H75 stands on a helix of the target, a bacterial KTSC domain-containing protein, and offers an imidazole ring that can both hydrogen-bond and pack against a partner. Around it lie the helical residues P71, D72, Y74, L78 and N79. The site continues across strands bearing Q29, T31, V43, G48 and Y50, and a loop bearing S45.

The target sequence is: MKAATAKMRRVEWNCNRYLRVERTVMKFQDTYFSREDRYSIGVESTSGRYYASIPVSNGILDYEEYYELTPDQYHQFLNDRGAAIDFVEACRRHEHDDLLLQQPGSNRGTSA

The binder is a nanobody, numbered sequentially along its chain, and starts as: EVQLVESGGGLVQAGGSLRLSCVASGITIGSNHMAWYRQPPGNERDWVATIQGDNTYYADSVKGRFTVSRDNAKNTLYLQMNSLEPEDTATYYCWDINNLIWGQGTLVTVSS

In silico complex, binder last:
């Protein structure tokens, strides 16, 4: 598994009560890889969500950041590999952090 | 045991038609995300078509010639292939994206 464990959260609040978190392991399956532009497109099989992913490194650990795609975007990127580049470059500029399937830690890496 | 079994491949003249079937057992395909892929001889596996609920998506190279559909009463995914070209020669695979299960493939050979 190339991605870190993902969490699906169910939070119940009452005054002074514990947070409860349900854990679900994400399973990322690449369906296309661009060596030249250093990104992948794929499906997260537990939820059925589509993604684009980019490699990042913080000097200690190399990992992938996964960004949710709509079904239309996913299939568009499969037909037109150049169409993904603008989206991926925006991800590298942290302009799509709201689409991250896994929240970055305090030691977030930089894209290669 | 969960299986997808493709059938309906064979030798066909250019301009002809074939209908491929993918019969599922051990699972109910229902409205699952399912896809057809193909692997031309000596090449990588390429996306052909996706069905997701009521939505269908096609690779540009097959759009207008191929139609993906399913029959839930028979638990079967279909690929209707019309106006076949020699470039369509490949082993065709069905994929259940939700369950990450591939079929074993059915060979289609299109002769000139």
């Amino acid at each position: 598994m190339k991605a870190a464990t993902a969490k699906m959260r169910r939070v119940e609040w009452n005054c002074n009560r514990y947070l409860r978190v349900e854990r679900t392991v994400m399973k990322f399956q690449d369906t296309y890889f661009s060596r030249e532009d250093r990104y992948s497109i794929g499906v997260e099989s537990t939820s059925g969500r589509y993604y684009a992913s980019i490699p990042v490194s913080n000097g200690i650990l190399d990992y992938e950041e996964y960004y949710e795609l709509t079904p239309d975007q996913y299939h568009q990127f499969l037909n037109d590999r150049g169409a993904a580049i603008d989206f991926v470059e925006a991800c590298r500029r942290h302009e799509h952090d709201d689409l991250l399937l896994q929240q970055p830690g305090s030691n977030r890496g930089t894209s290669a | 045991e969960v299986q997808l079994v493709e059938s309906g491949g064979g030798l066909v003249q250019a301009g002809g038609s074939l209908r491929l079937s993918c019969v599922a057992s051990g699972i109910t395909i229902g409205s699952n995300h399912m896809a057809w892929y193909r692997q031309p001889p000596g090449n990588e596996r390429d996306w052909v078509a996706t069905i997701q609920g009521d939505n269908t998506y096609y690779a540009d190279s097959v759009k207008g010639r191929f139609t993906v559909s399913r029959d839930n009463a028979k638990n079967t995914l279909y690929l209707q292939m019309n106006s076949l070209e020699p470039e369509d020669t490949a082993t065709y695979y069905c994929w259940d994206i939700n369950n990450l299960i591939w079929g074993q493939g059915t060979l289609v050979t299109v002769s000139s």

Every structure and binding outcome here is computed, and none is measured. Each trial is compared with the baseline, the best design so far.

The first trial is Q52→L in the binder's CDR2, where glutamine hydrogen-bonds to target Y50 and packs against Y50 and P71. Predicted recognition of the target is far poorer. The variant has no reliable pose, perhaps because leucine cannot replace the amide's hydrogen bond.

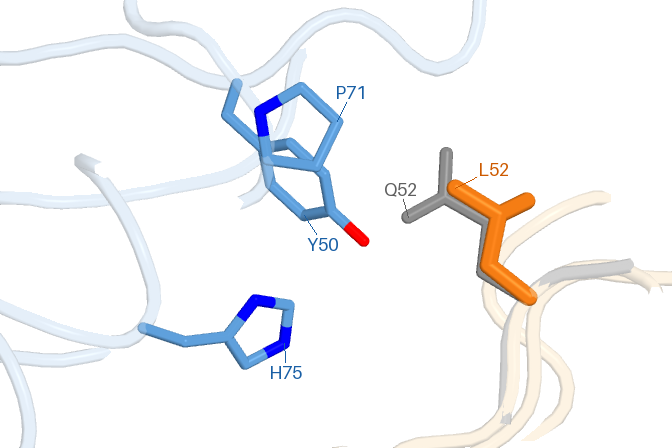
Q52→L is overlaid on the baseline pose near target Y50, P71 and H75, with the old side chain gray, the new one orange and target residues blue. Only one of the repeated predictions is pictured each time, with dashes for its possible hydrogen bonds; some don't hold up in repeat predictions, and the text doesn't count them.

The next trial pairs Y57→L in CDR2 with L100→R in CDR3. The tyrosine hydrogen-bonds to target D72 and rests on H75, while the leucine lies against target Q29 and S45. The predicted outcome is a large loss of affinity, with no dependable pose. An aromatic ring is removed and a charge added together, so neither can be singled out.

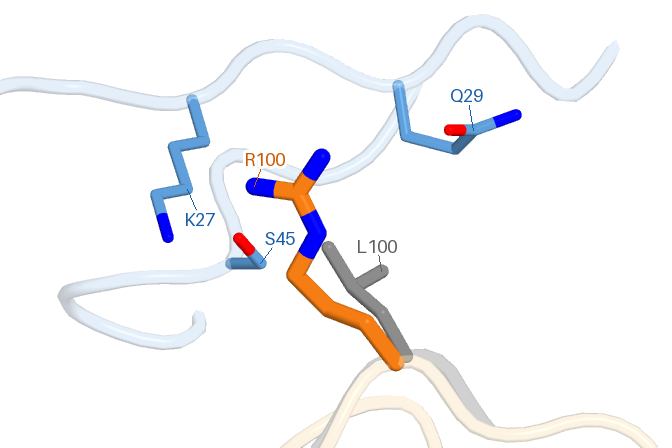
L100→R is overlaid on the baseline pose near target K27, Q29 and S45.

I97→Y alters a CDR3 residue that packs against target V43. Modelled binding goes down. The tyrosine touches T31 and V43 and hydrogen-bonds to target Y74, but binder W95 loses its contact with T31. The ring may be gaining its contacts at its neighbor's expense.

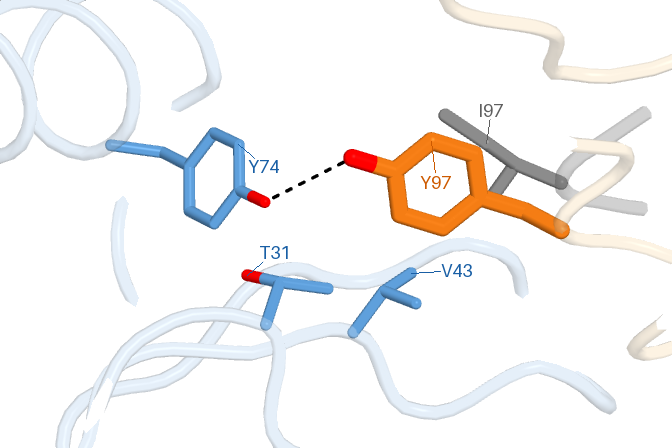
I97→Y is shown with target T31, V43 and Y74.

Q52→M replaces the glutamine that meets target Y50 and P71. In this variant, predicted recognition is much poorer, and the pose is uncertain. Methionine has similar length and flexibility, which suggests that the amide is what matters in this baseline.

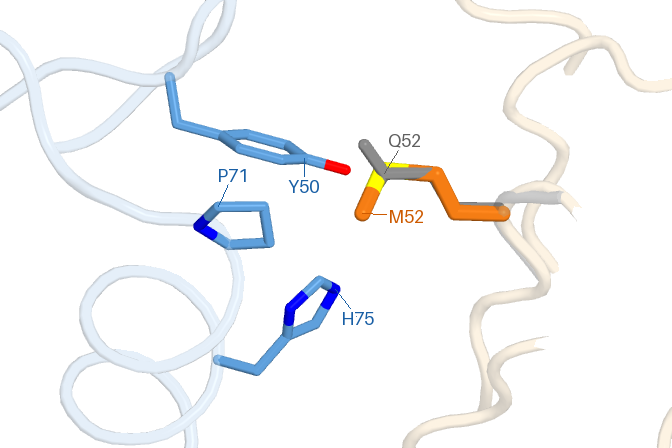
Q52→M is overlaid on the baseline pose near target Y50, P71 and H75.

H33→L changes a CDR1 histidine that sits against target G48. The prediction is essentially no change in affinity. Leucine leans on target Y50 instead, while binder W95 loses Q29, in what seems an even exchange. The baseline keeps its histidine.

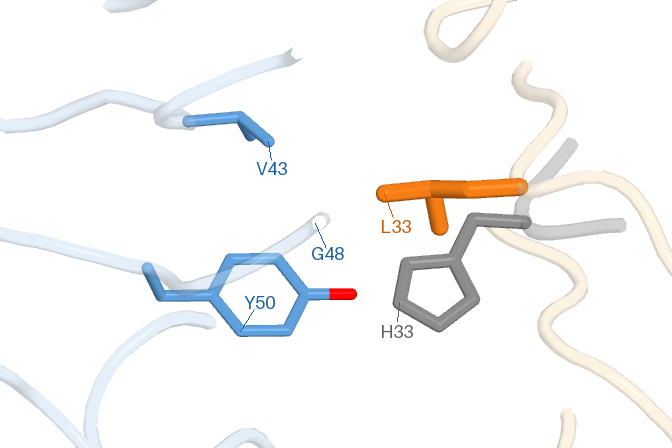
H33→L is shown with target V43, G48 and Y50.

With Y57→K, lysine replaces the ring that engages target D72 and H75. Computed binding drops sharply, and no convincing pose emerges. Lysine could in principle pair with D72, but a flexible charged chain is probably a poor substitute for a flat surface against H75.

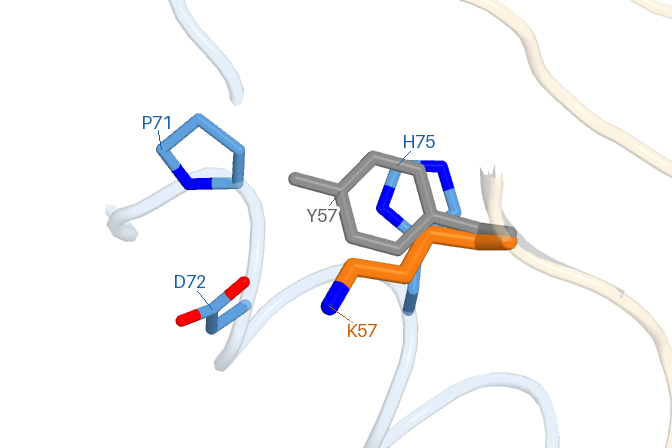
Y57→K is overlaid on the baseline pose near target P71, D72 and H75.

Y57→I puts a branched hydrocarbon in place of the same tyrosine, beside target D72 and H75. Predicted recognition is far poorer, again without a settled pose. Hydrophobicity alone appears insufficient, since isoleucine offers neither a ring nor a side-chain hydrogen bond.

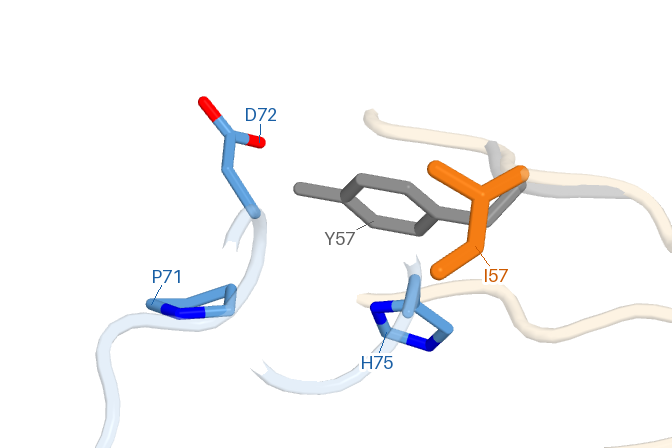
Y57→I is overlaid on the baseline pose near target P71, D72 and H75.

Y57→W exchanges that tyrosine, with its contacts to target D72 and H75, for tryptophan. The predicted outcome is a gain of affinity. Tryptophan keeps both contacts and also packs against P71. The indole probably suits this helix because it combines a hydrogen-bond donor with a broader aromatic face. W57 joins the baseline.

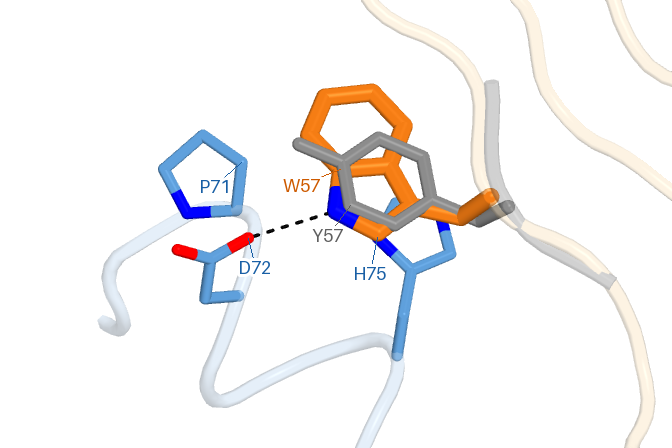
Y57→W is shown with target P71, D72 and H75.

I97→S shortens the side chain that rests on target V43. Modelled binding falls steeply, and the binder cannot be placed with confidence. Serine may be too small to cover V43 or reach a polar partner.

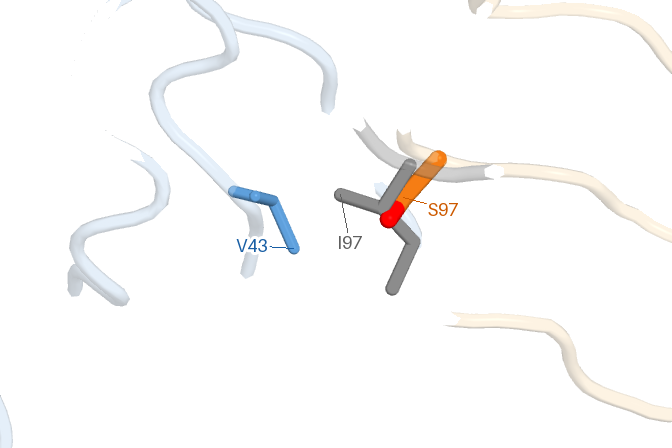
I97→S is shown with target V43.

T50→L acts on the binder's CDR2 threonine, which both hydrogen-bonds to target H75 and packs against it. Predicted recognition is much weaker, and the pose is unresolved. Leucine removes the hydroxyl and adds bulk, either of which could disturb the fit around the imidazole.

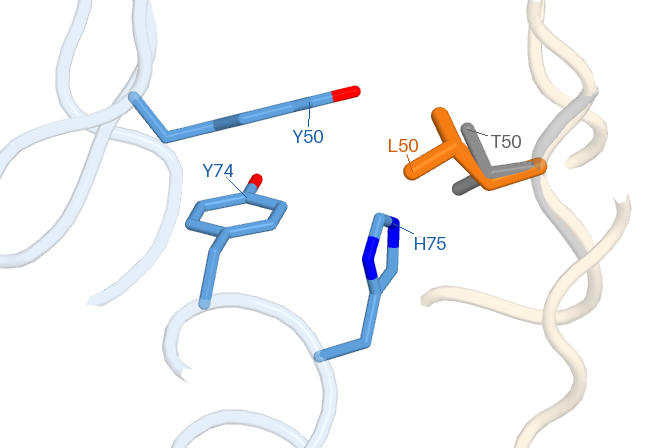
Binder T50→L is overlaid on the baseline pose near target Y50, Y74 and H75.

I97→E puts a carboxylate where isoleucine contacts target V43. The prediction is a gain of affinity. Glutamate packs against target Y50 and hydrogen-bonds to it. Binder W95 picks up V43 and binder W47 picks up N79, although binder H33 leaves G48 and binder Y58 loses its backbone hydrogen bond to N79. Glutamate seems to have the reach that serine lacks without the bulk of tyrosine. E97 is carried forward.

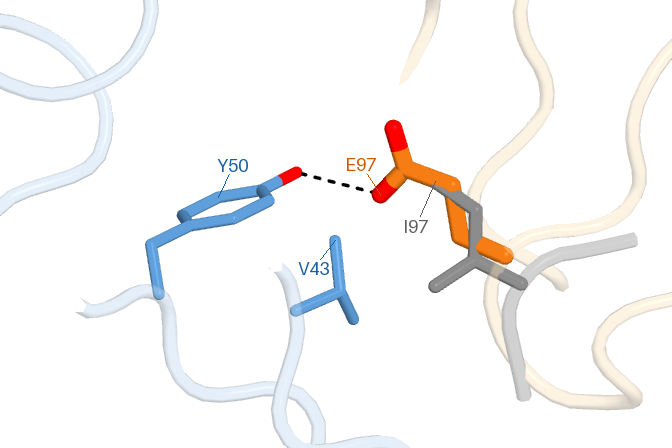
I97→E is shown with target V43 and Y50.

N98→D changes a CDR3 asparagine that only grazes target S45. Computed binding goes down markedly. Aspartate grazes S45 in the same way, so the contacts do not explain the result. A second negative charge beside binder E97 might be unfavorable.

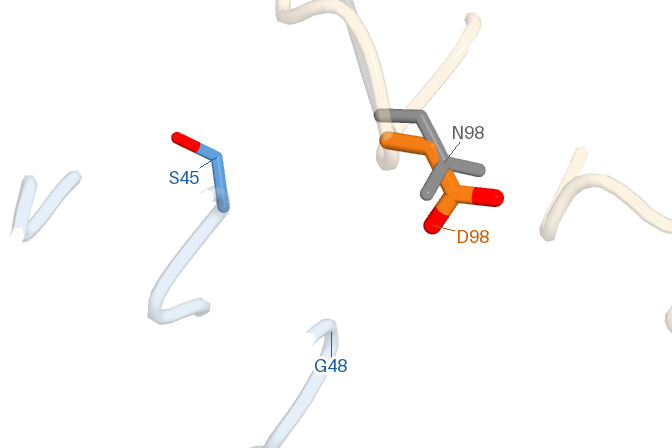
N98→D is shown with target S45 and G48.

The following trial combines N98→D, at the fringe of target S45, with L100→F, where leucine packs against Q29 and S45. Predicted recognition is far poorer. D98 still just brushes S45, while F100 keeps Q29 and trades S45 for V43, which binder W95 loses. Because N98→D alone brings a large predicted loss, the phenylalanine's own effect is unclear.

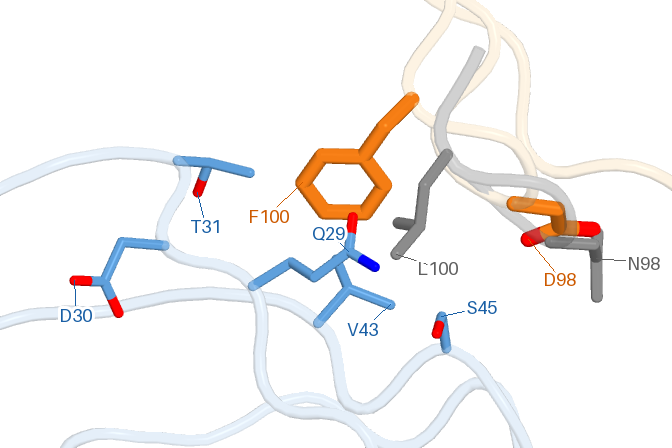
L100→F and N98→D are shown with target Q29, T31, V43 and S45.

L100→Y, made alone, replaces the leucine lying against target Q29 and S45. The predicted outcome is a large loss of affinity, and no trustworthy pose is found. A long, rigid ring may fit poorly where the compact leucine sits.

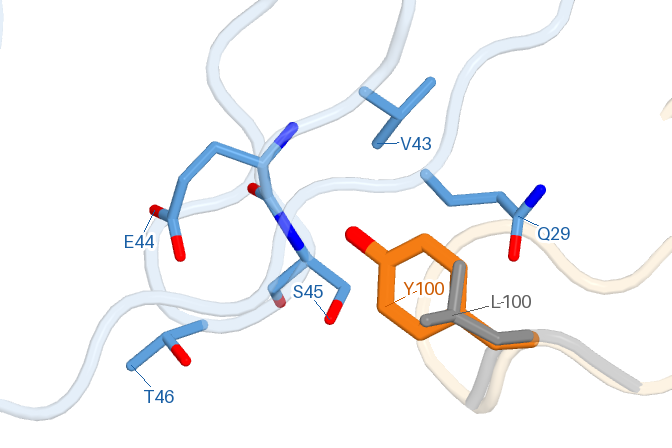
L100→Y is overlaid on the baseline pose near target Q29, V43 and S45.

T50→K replaces the binder threonine that hydrogen-bonds to and packs against target H75. Modelled binding falls heavily, with no clear pose. Since both a polar and a nonpolar larger residue fare badly, this position probably needs a short side chain with a well-placed hydroxyl.

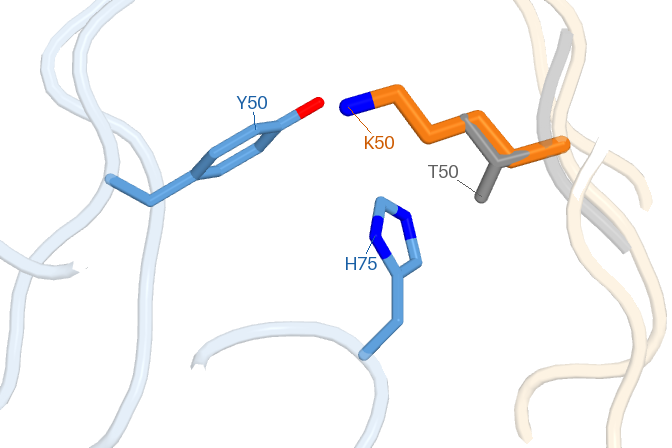
Binder T50→K is overlaid on the baseline pose near target Y50 and H75.

Q52→Y changes a glutamine that, in the present baseline, only brushes target Y50 and P71. Predicted recognition is poorer. The tyrosine makes no lasting contact with the target, although binder H33 now packs against Y50. The contacts give no clear reason, but all three replacements tried lack the amide, which may matter even when its contact is light.

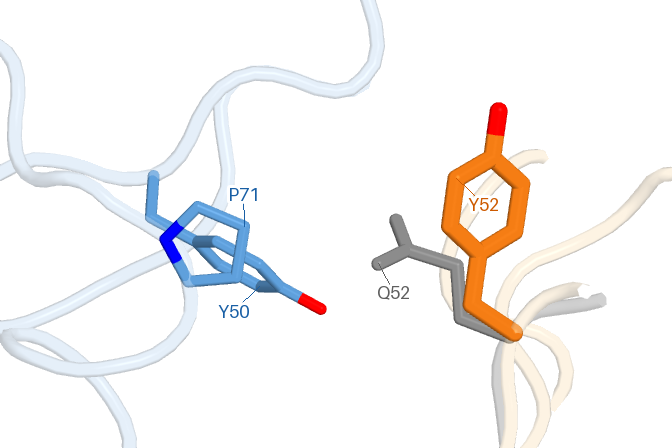
Q52→Y is shown with target Y50 and P71.

H33→N in CDR1 comes together with A59→P in CDR2. The histidine now lightly touches target G48 and Y50, and the alanine lightly touches N79. For the pair, the prediction is a gain of affinity. N33 hydrogen-bonds to the backbone of G48, while P59 remains at the edge of N79. Binder W95 gains packing on Q29, and binder D60 loses its packing on N79. Glycine leaves its backbone accessible to a small amide, and proline may stiffen the binder, but the credit cannot be divided. Both substitutions enter the baseline.

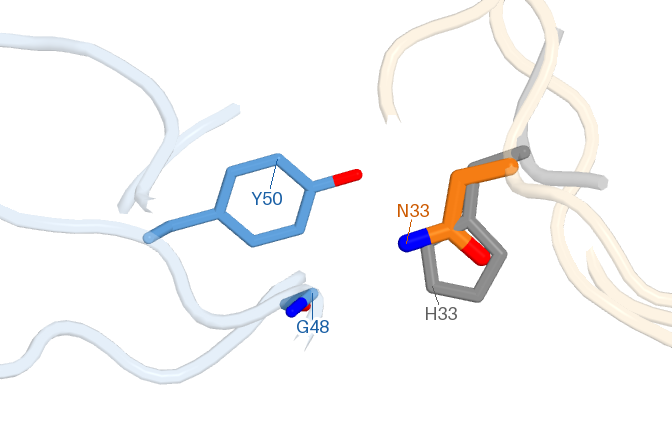
H33→N is shown with target G48 and Y50.

W95→N removes the CDR3 indole that spans target Q29, T31 and V43. Computed binding goes down. Asparagine holds no steady contact, and the pose shifts. Binder N33 gains a hydrogen bond to target Y50, and binder W47 and E97 gain bonds to H75, but W47 comes away from L78 and N79, and W57 from H75. The new hydrogen bonds apparently do not repay the lost packing.

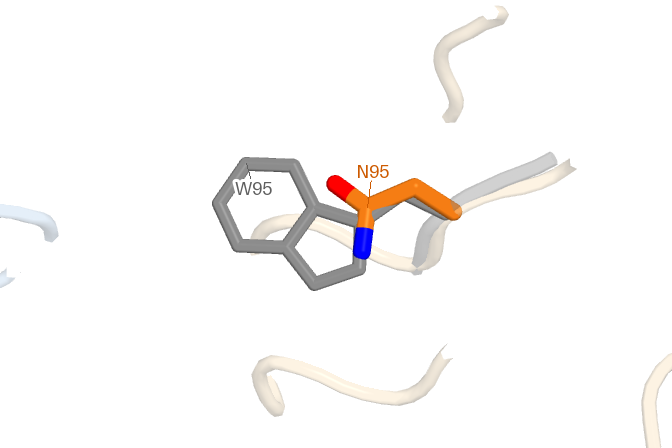
W95→N is shown with the old binder overlaid on the new pose, and no target residue is near enough to be drawn.

L100→Y is tried on the updated baseline, where leucine still meets target Q29 and S45. Predicted recognition is far poorer. This time a pose is found, in which tyrosine keeps Q29 but loses S45, supporting the inference that its shape is ill suited here.

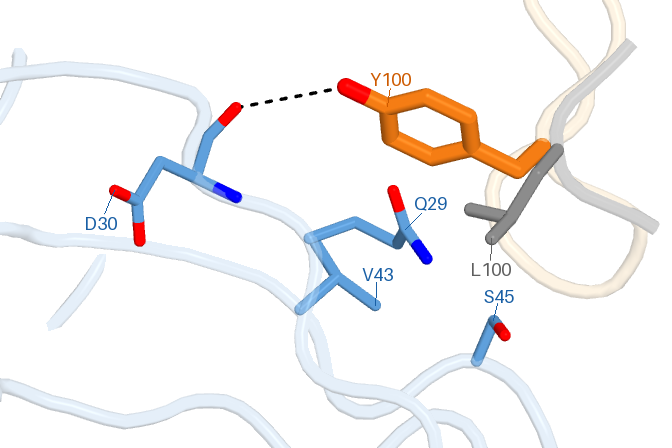
L100→Y is shown with target Q29, V43 and S45.

The best design overall carries H33→N, Y57→W, A59→P and I97→E. It is predicted to bind far better than the starting nanobody, and its interface is modelled with confidence.

Its sequence is: EVQLVESGGGLVQAGGSLRLSCVASGITIGSNNMAWYRQPPGNERDWVATIQGDNTWYPDSVKGRFTVSRDNAKNTLYLQMNSLEPEDTATYYCWDENNLIWGQGTLVTVSS

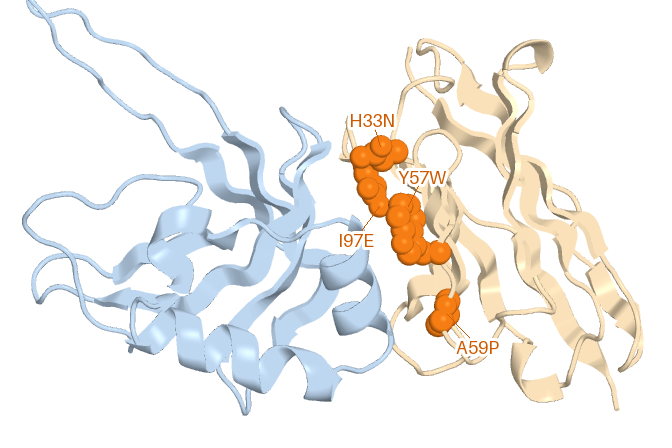
The final complex is shown with the target pale blue, the binder pale orange and the side chains that differ from the start as orange spheres.

On the target's helix, the predictions favor a binder that surrounds H75. A short hydroxyl-bearing T50 hydrogen-bonds to it, and position 57 needs an aromatic donor, preferably tryptophan, to cover P71 and H75 while bonding to D72. In the binder's framework, W47 packs against H75, L78 and N79, and D60 hydrogen-bonds to N79, though neither was varied.

Across the strands and loop, the predictions favor a broad W95 over target Q29, T31 and V43, an E97 that packs against V43 and bonds to Y50, and a compact L100 against Q29 and S45. A small amide at binder position 33 reaches the backbone of G48, with a predicted benefit seen only alongside P59.

The predictions argue against leucine or lysine at binder position 50, nonaromatic chains at 57, asparagine at 95, serine or tyrosine at 97, and tyrosine at 100. They also favor keeping binder Q52 and N98, whose light contacts do not make them safe to change.